# Side-chain swaps in a minibinder against a winged helix protein

The target is a bacterial winged helix DNA-binding domain-containing protein.

Target sequence: MEINTIPEAFQTKLRLAVLSALLTGTKSFKELKTITSATDGNLGIQLNKLSEMEYLTIEKAFVNNKPQTTYTLTEFGRKQFKEYVELLESLLSSSE

Starting binder: MEEEEKEEFKAETMYFMERLEELAERIEELLENKVYDKKLKQFLEEQKDKLKTALKVLRDFLDDDDDKKKKKKRKKKKK

A model of the two together, with the target as the first chain:
Amino acid sequence: MEINTIPEAFQTKLRLAVLSALLTGTKSFKELKTITSATDGNLGIQLNKLSEMEYLTIEKAFVNNKPQTTYTLTEFGRKQFKEYVELLESLLSSSE
Amino acid sequence: MEEEEKEEFKAETMYFMERLEELAERIEELLENKVYDKKLKQFLEEQKDKLKTALKVLRDFLDDDDDKKKKKKRKKKKK
């Protein structure tokens, strides 16, 4: 089993949950916190790490004259999610 | 428009949900067949847990979107 082939961005529940949420569209920090049930500090750290890996972008927007930080999955991140699924399919098919 | 964008996200979400569900089922089958290698068993359990989390996120998106559409239709129905 080639455990080391799974990209770092997909190795934890929190990171996978964040990436899954962003597959469904741009999310605010509050929305991601609700979806993941993570603490503010941990979620913020993981979002910054995923941004450094170029999986998501961070944008400040104004909604009703109120600043909000939003997070959007990049094309690279979307492609990597698809490849992660394909990797798991391949690993599990060959595990016989 | 915004509804058309949601339809595209819905289609992609359903696509990934289907594949993730099949993966989770395959993992459960492997675990039921008595995996004796501790590292392999731990790996499979970790992937299963991660996949269940991802599926819940994607499933909640689909359910929430349907509820919002139904509520909007009821509000737009005139009195």
């Amino acid at each position: 089993m080639e455990i080391n082939t799974i990209p770092e961005a997909f190795q934890t529940k929190l990171r996978l949950a964040v990436l899954s949420a962003l597959l469904t569209g741009t999310k605010s920090f509050k929305e991601l916190k609700t979806i993941t049930s993570a603490t503010d500090g941990n979620l913020g750290i993981q979002l910054n790490k995923l941004s450094e890996m170029e999986y998501l972008t961070i944008e400040k927007a104004f909604v009703n004259n109120k600043p909000q930080t939003t997070y959007t999955l990049t094309e690279f991140g979307r492609k990597q999610f698809k490849e992660y699924v394909e990797l798991l399919e391949s690993l599990l098919s060959s595990s016989e | 428009m915004e509804e058309e964008e949601k339809e595209e996200f819905k289609a992609e979400t359903m696509y990934f949900m289907e594949r993730l569900e099949e993966l989770a089922e395959r993992i459960e089958e492997l675990l039921e067949n008595k995996v004796y290698d501790k590292k392999l068993k731990q790996f499979l359990e970790e992937q299963k847990d991660k996949l269940k989390t991802a599926l819940k996120v994607l499933r909640d998106f689909l359910d929430d979107d349907d509820d919002k559409k139904k509520k909007k239709k009821r509000k737009k129905k005139k009195k």

Nothing here is measured in a lab: every structure and every effect is a computed prediction.

## The binder's helices and the edge around target K13

Round 1 swaps binder residues E to M at position 12, F to I at 43 and A to T at 54. The calculation disfavors the set, so the starting design remains the incumbent. M12 cannot keep the salt bridge to target R78, I43 loses target I6, and binder D49 separates from target K13. A hydrogen bond from T54 to target S20 apparently does not compensate.

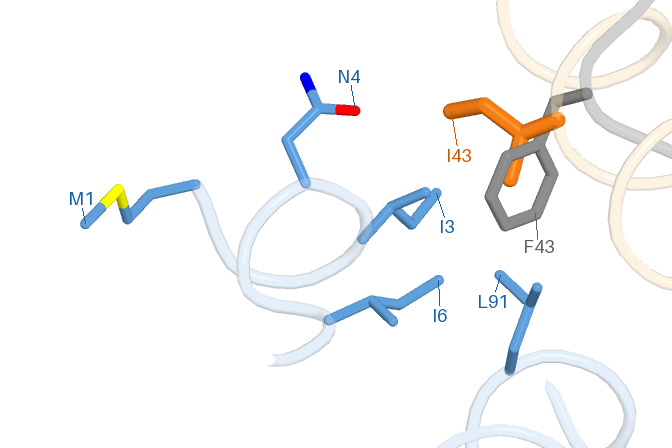
F to I at position 43 near target I3 and I6, with the old side chain gray, the new one orange and target residues blue. Here and below, any dashes link polar atoms that lie close in one sampled model; the text follows the consensus of the predictions, so the two can differ.

Round 2 tries R to F at position 26 and K to F at 50. Predicted affinity is lower. Both rings touch the target, but the salt bridge to its E96 and the hydrogen bond to its F10 backbone disappear, suggesting that nonpolar bulk is a poor substitute for these links.

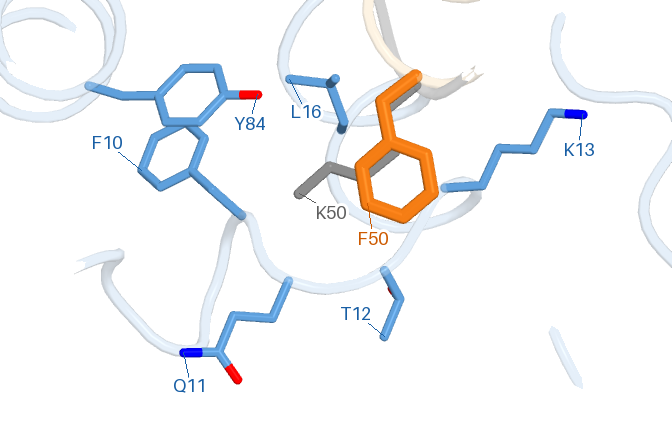
K to F at position 50, with target F10 through K13.

Round 3 swaps D to S at position 49 and T to G at 53. The pair is predicted to be neutral and is not kept. T53 only grazes the target to begin with, and the salt bridge from D49 to target K13 appears dispensable.

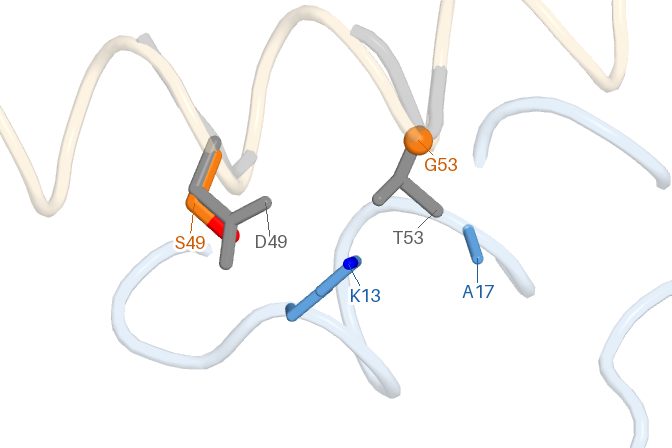
D to S at position 49 and T to G at 53, with target K13 and A17.

## Binder helix 1 along the target's C-terminal helix

Round 4 combines R to M at positions 19 and 26 with D to Q at 49. This is expected to reduce affinity sharply. The complex cannot be modelled reliably, so the new contacts are unknown. Removing the charged partners of target E89, E96 and K13 together may cost too much.

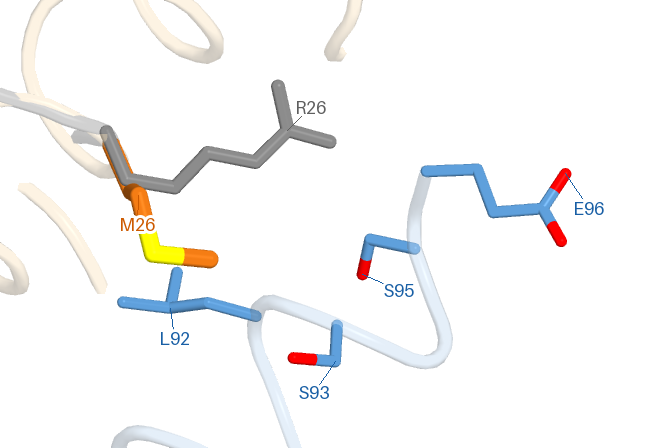
R to M at position 26, with target L92 and E96.

Round 5 swaps F to E at position 16 and D to N at 49. The pair is predicted to be deleterious. F16 nestles among target L23, F81, K82 and V85, whereas E16 hardly reaches them. Since round 3 tolerates losing D49, replacing a ring with a charge in this largely hydrophobic patch is the likelier cause.

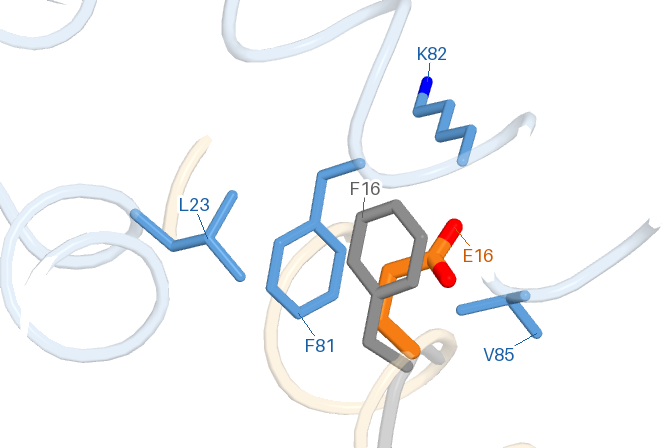
F to E at position 16, with target L23, F81, K82 and V85.

Round 6 tries E to W at position 12 and R to N at 19. Predicted affinity is about unchanged, and the incumbent stays. The salt bridges to target R78 and E89 vanish, while binder L23 and L30 gain contacts. Either those bridges matter little or the new contacts offset them.

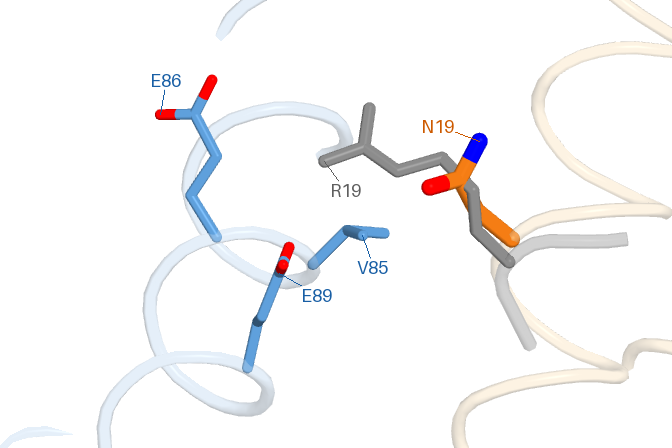
R to N at position 19, with target V85, E86 and E89.

## The central face and its borders

Round 7 swaps F to R at position 9 and V to I at 57. The calculation favors the pair, which becomes the incumbent. The larger I57 adds target A17 to its contacts with S20, A21 and I35, plausibly filling spare room. R9 retains target T24 and G25 but approaches the like-charged R78. Neither swap is tested alone.

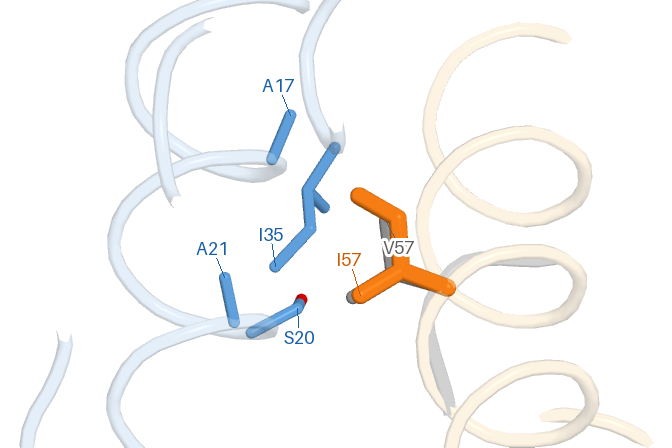
V to I at position 57, with target A17, S20, A21 and I35.

Round 8 brings F to M at position 16, L to I at 20 and L to F at 58. The predicted effect is neutral, so none is retained. Hydrophobic M16 keeps the ring's partners. I20 and F58 both reach target F81, while binder A54 loses target L16; the broader contact brings no evident gain.

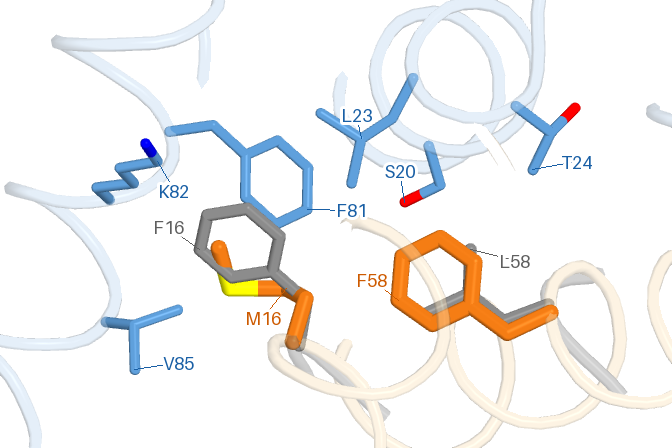
F to M at position 16 and L to F at 58, with target L23, T24, F81 and V85.

Round 9 swaps L to I at position 23, L to V at 40 and Q to E at 47. The set is predicted to boost binding and is carried forward. I23 adds target V85 and L92, V40 adds target I3, and E47 hydrogen-bonds to target Y84, which Q47 only skims. Closer nonpolar fit and a stronger hydrogen-bond acceptor may both contribute.

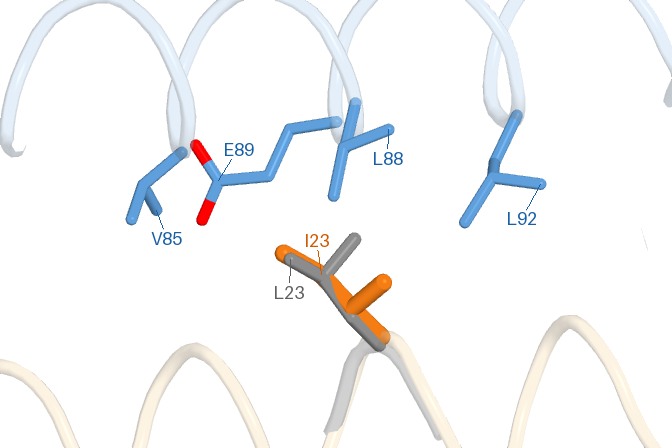
L to I at position 23, with target V85, L88, E89 and L92.

Round 10 tries R to K at position 19, F to S at 43 and K to N at 50. This is predicted to diminish binding. K19 preserves the bridge to target E89, which points to the other swaps: small, polar S43 loses target I6 and L91, and the shorter N50 loses the target F10 backbone bond, touching only K13.

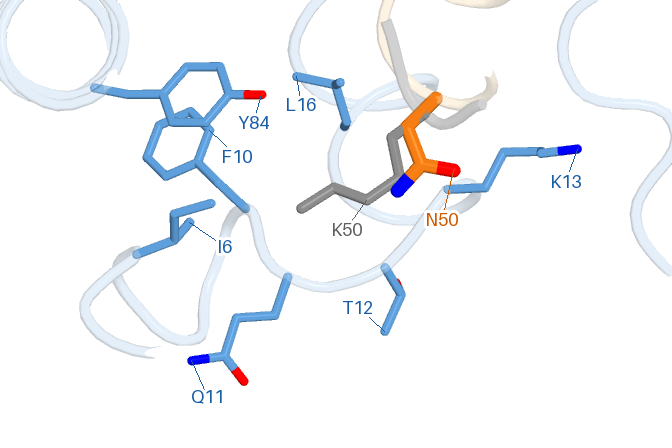
K to N at position 50, with target F10 through K13 and L16.

Round 11 swaps L to F at positions 20 and 58 and K to R at 39. The set is expected to enhance affinity and becomes the incumbent. F20 adds target Y84 and F58 adds target L23 and F81, while R39 stays peripheral. F58 also appears in neutral round 8, so the gain may depend on F20 or on several rings gathering around target F81.

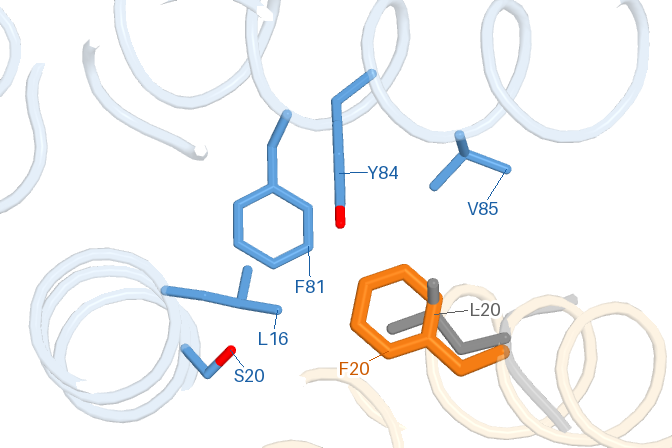
L to F at position 20, with target F81, Y84 and V85.

## The ends of binder helix 1

Round 12 combines R to P at position 9, E to A at 12 and I to Q at 27. The calculation disfavors it. P9 loses target G25 and R78, A12 gives up the R78 salt bridge, and Q27 sets a polar group against target L92. Proline may also disturb the helix.

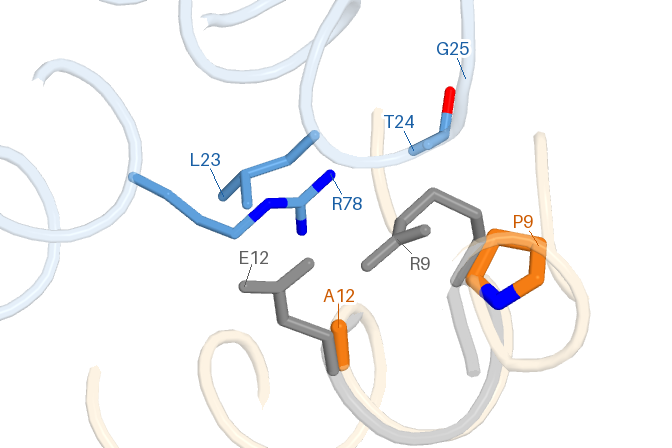
R to P at position 9 and E to A at 12, with target T24, G25 and R78.

Round 13 swaps R to K at position 26, L to M at 30 and D to S at 49. Predicted binding holds level, leaving the incumbent in place. Similar chemistry probably explains this: K26 still pairs with target E96, M30 still meets target L92, and S49 hydrogen-bonds to target K13.

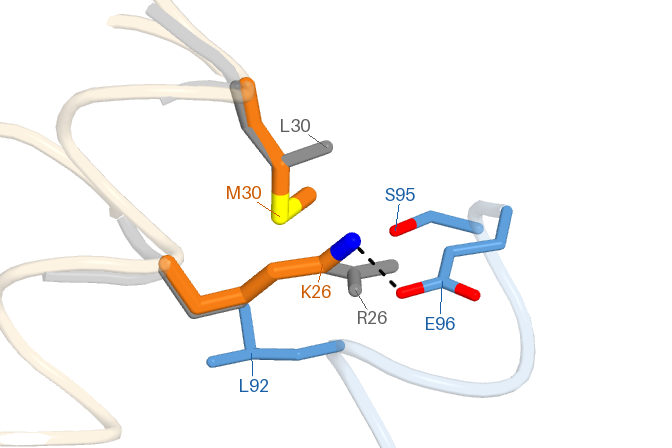
R to K at position 26 and L to M at 30, with target L92, S95 and E96.

## Around the binder's aromatic residues

Round 14 tries F to L at position 16, V to W at 40 and E to V at 47. Predicted affinity falls. Binder L16 no longer reaches target K82 or V85, and V47 cannot hydrogen-bond to target Y84. W40 trades target M1 for L91 and S95, apparently without making up the difference.

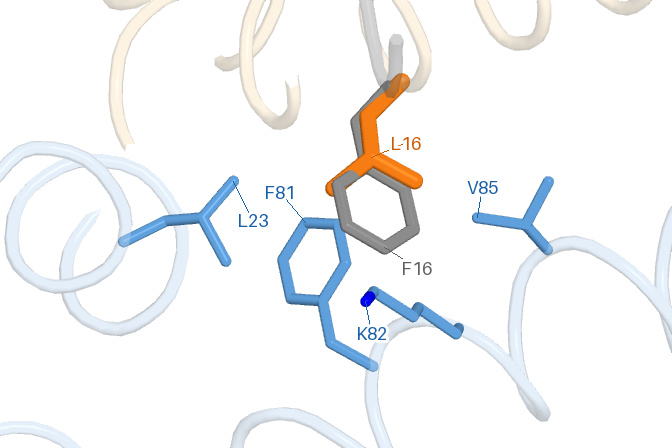
F to L at position 16, with target L23, F81, K82 and V85.

Round 15 swaps F to Y at positions 16 and 61 and K to R at 68. The calculation shows no preference, so the incumbent stands. Both tyrosines keep the phenylalanines' partners, suggesting room for a hydroxyl, and position 68 makes no lasting contact with the target.

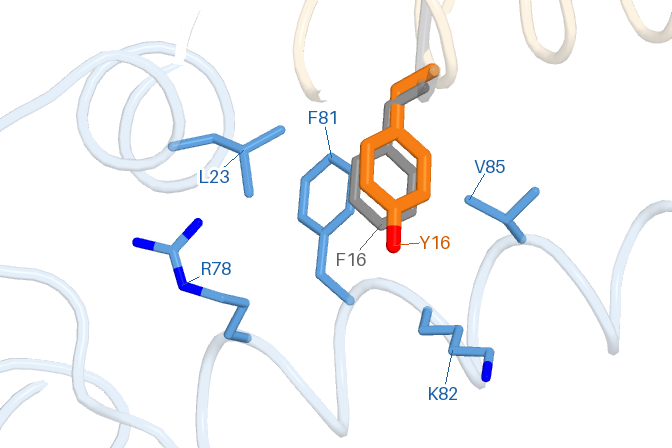
F to Y at position 16, with target L23, F81, K82 and V85.

Round 16 repeats F to Y at position 16, with D to S at 49 and T to N at 53. It is predicted to be neutral and is set aside. Y16 covers the same patch, and S49 and N53 both remain against target K13, which seems to accept various polar neighbors.

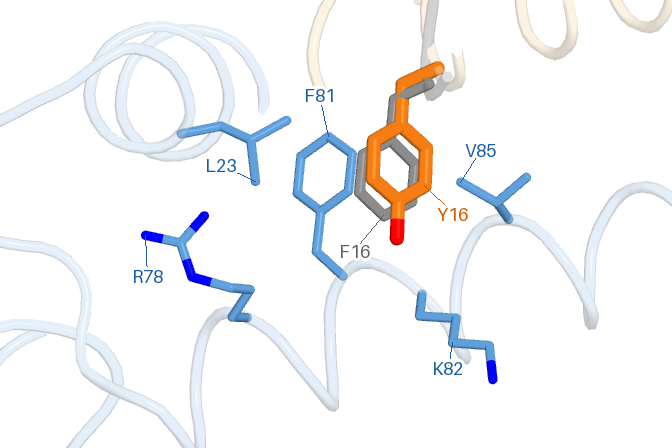
F to Y at position 16, with target R78, F81, K82 and V85.

Round 17 swaps R to T at position 9, F to L at 20 and I to G at 57. Predicted affinity is far lower. T9 loses target T24 and G25, and L20 loses target Y84. Lacking a side chain, G57 abandons target A17, S20 and A21 and may loosen its helix. The individual costs cannot be separated.

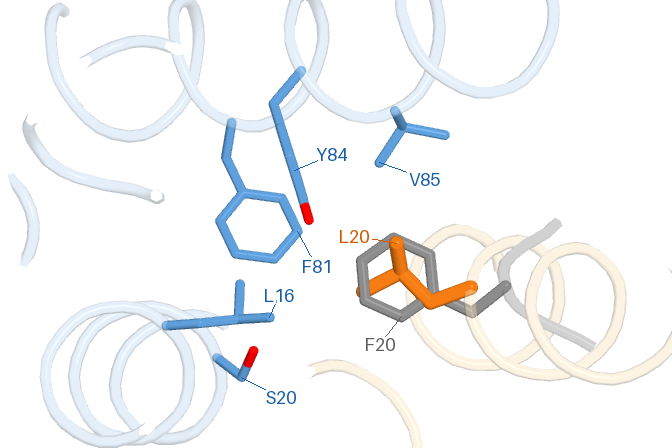
F to L at position 20, with target F81, Y84 and V85.

Round 18 tries E to R at position 18 and F to Y at 61. No change in affinity is expected, and neither swap is kept. Position 18 has no stable target partner either way, and Y61 rests against target T24 as F61 does.

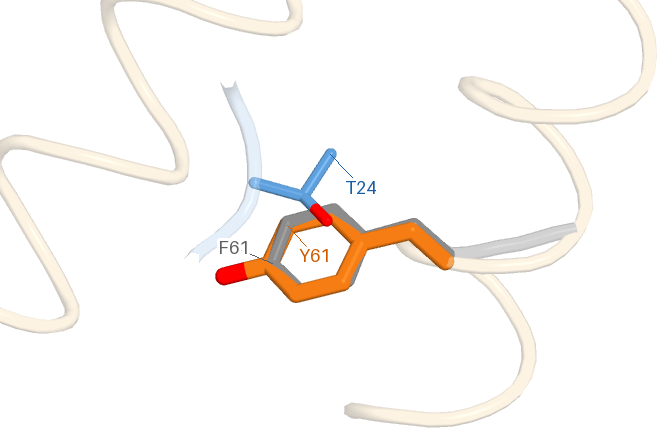
F to Y at position 61, with target T24.

## The whole interface

The best design carries the swaps from rounds 7, 9 and 11. It is strongly favored over the start by the calculation, and its interface is modelled with confidence.

Final binder: MEEEEKEERKAETMYFMERFEEIAERIEELLENKVYDKRVKQFLEEEKDKLKTALKIFRDFLDDDDDKKKKKKRKKKKK

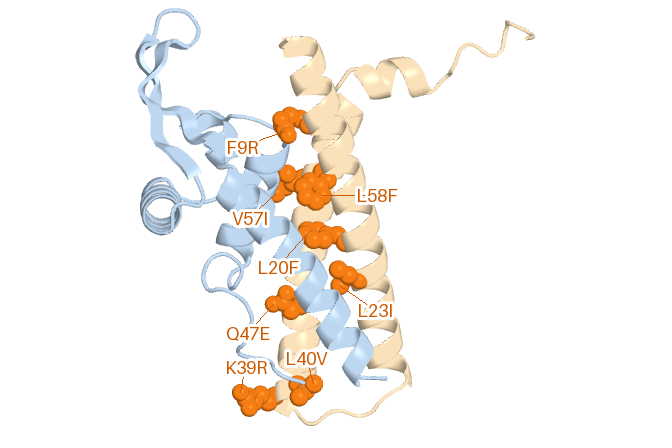
The final complex, with the target pale blue, the binder pale orange and side chains that differ from the start as orange spheres.

The predictions favor a hydrophobic center, with binder F16, F20 and F58 around target F81, I57 against target A17 and A21, I23 beside target L88 and L92, and F43 by target I3 and I6. They also favor specific polar links: a long donor, K50, for the target's F10 backbone, an acceptor, E47, for its Y84, and R or K at 26 for its E96. Binder position 16 tolerates Y or M, 61 tolerates Y, and 49 and 53 look permissive.

Because the swaps come in groups, these preferences are inferences. The predictions argue against a charge at binder position 16, shrinking 43 or 57, proline at 9, removing the hydrogen bonds at 47 or 50, and stripping the charges from 19, 26 and 49 together.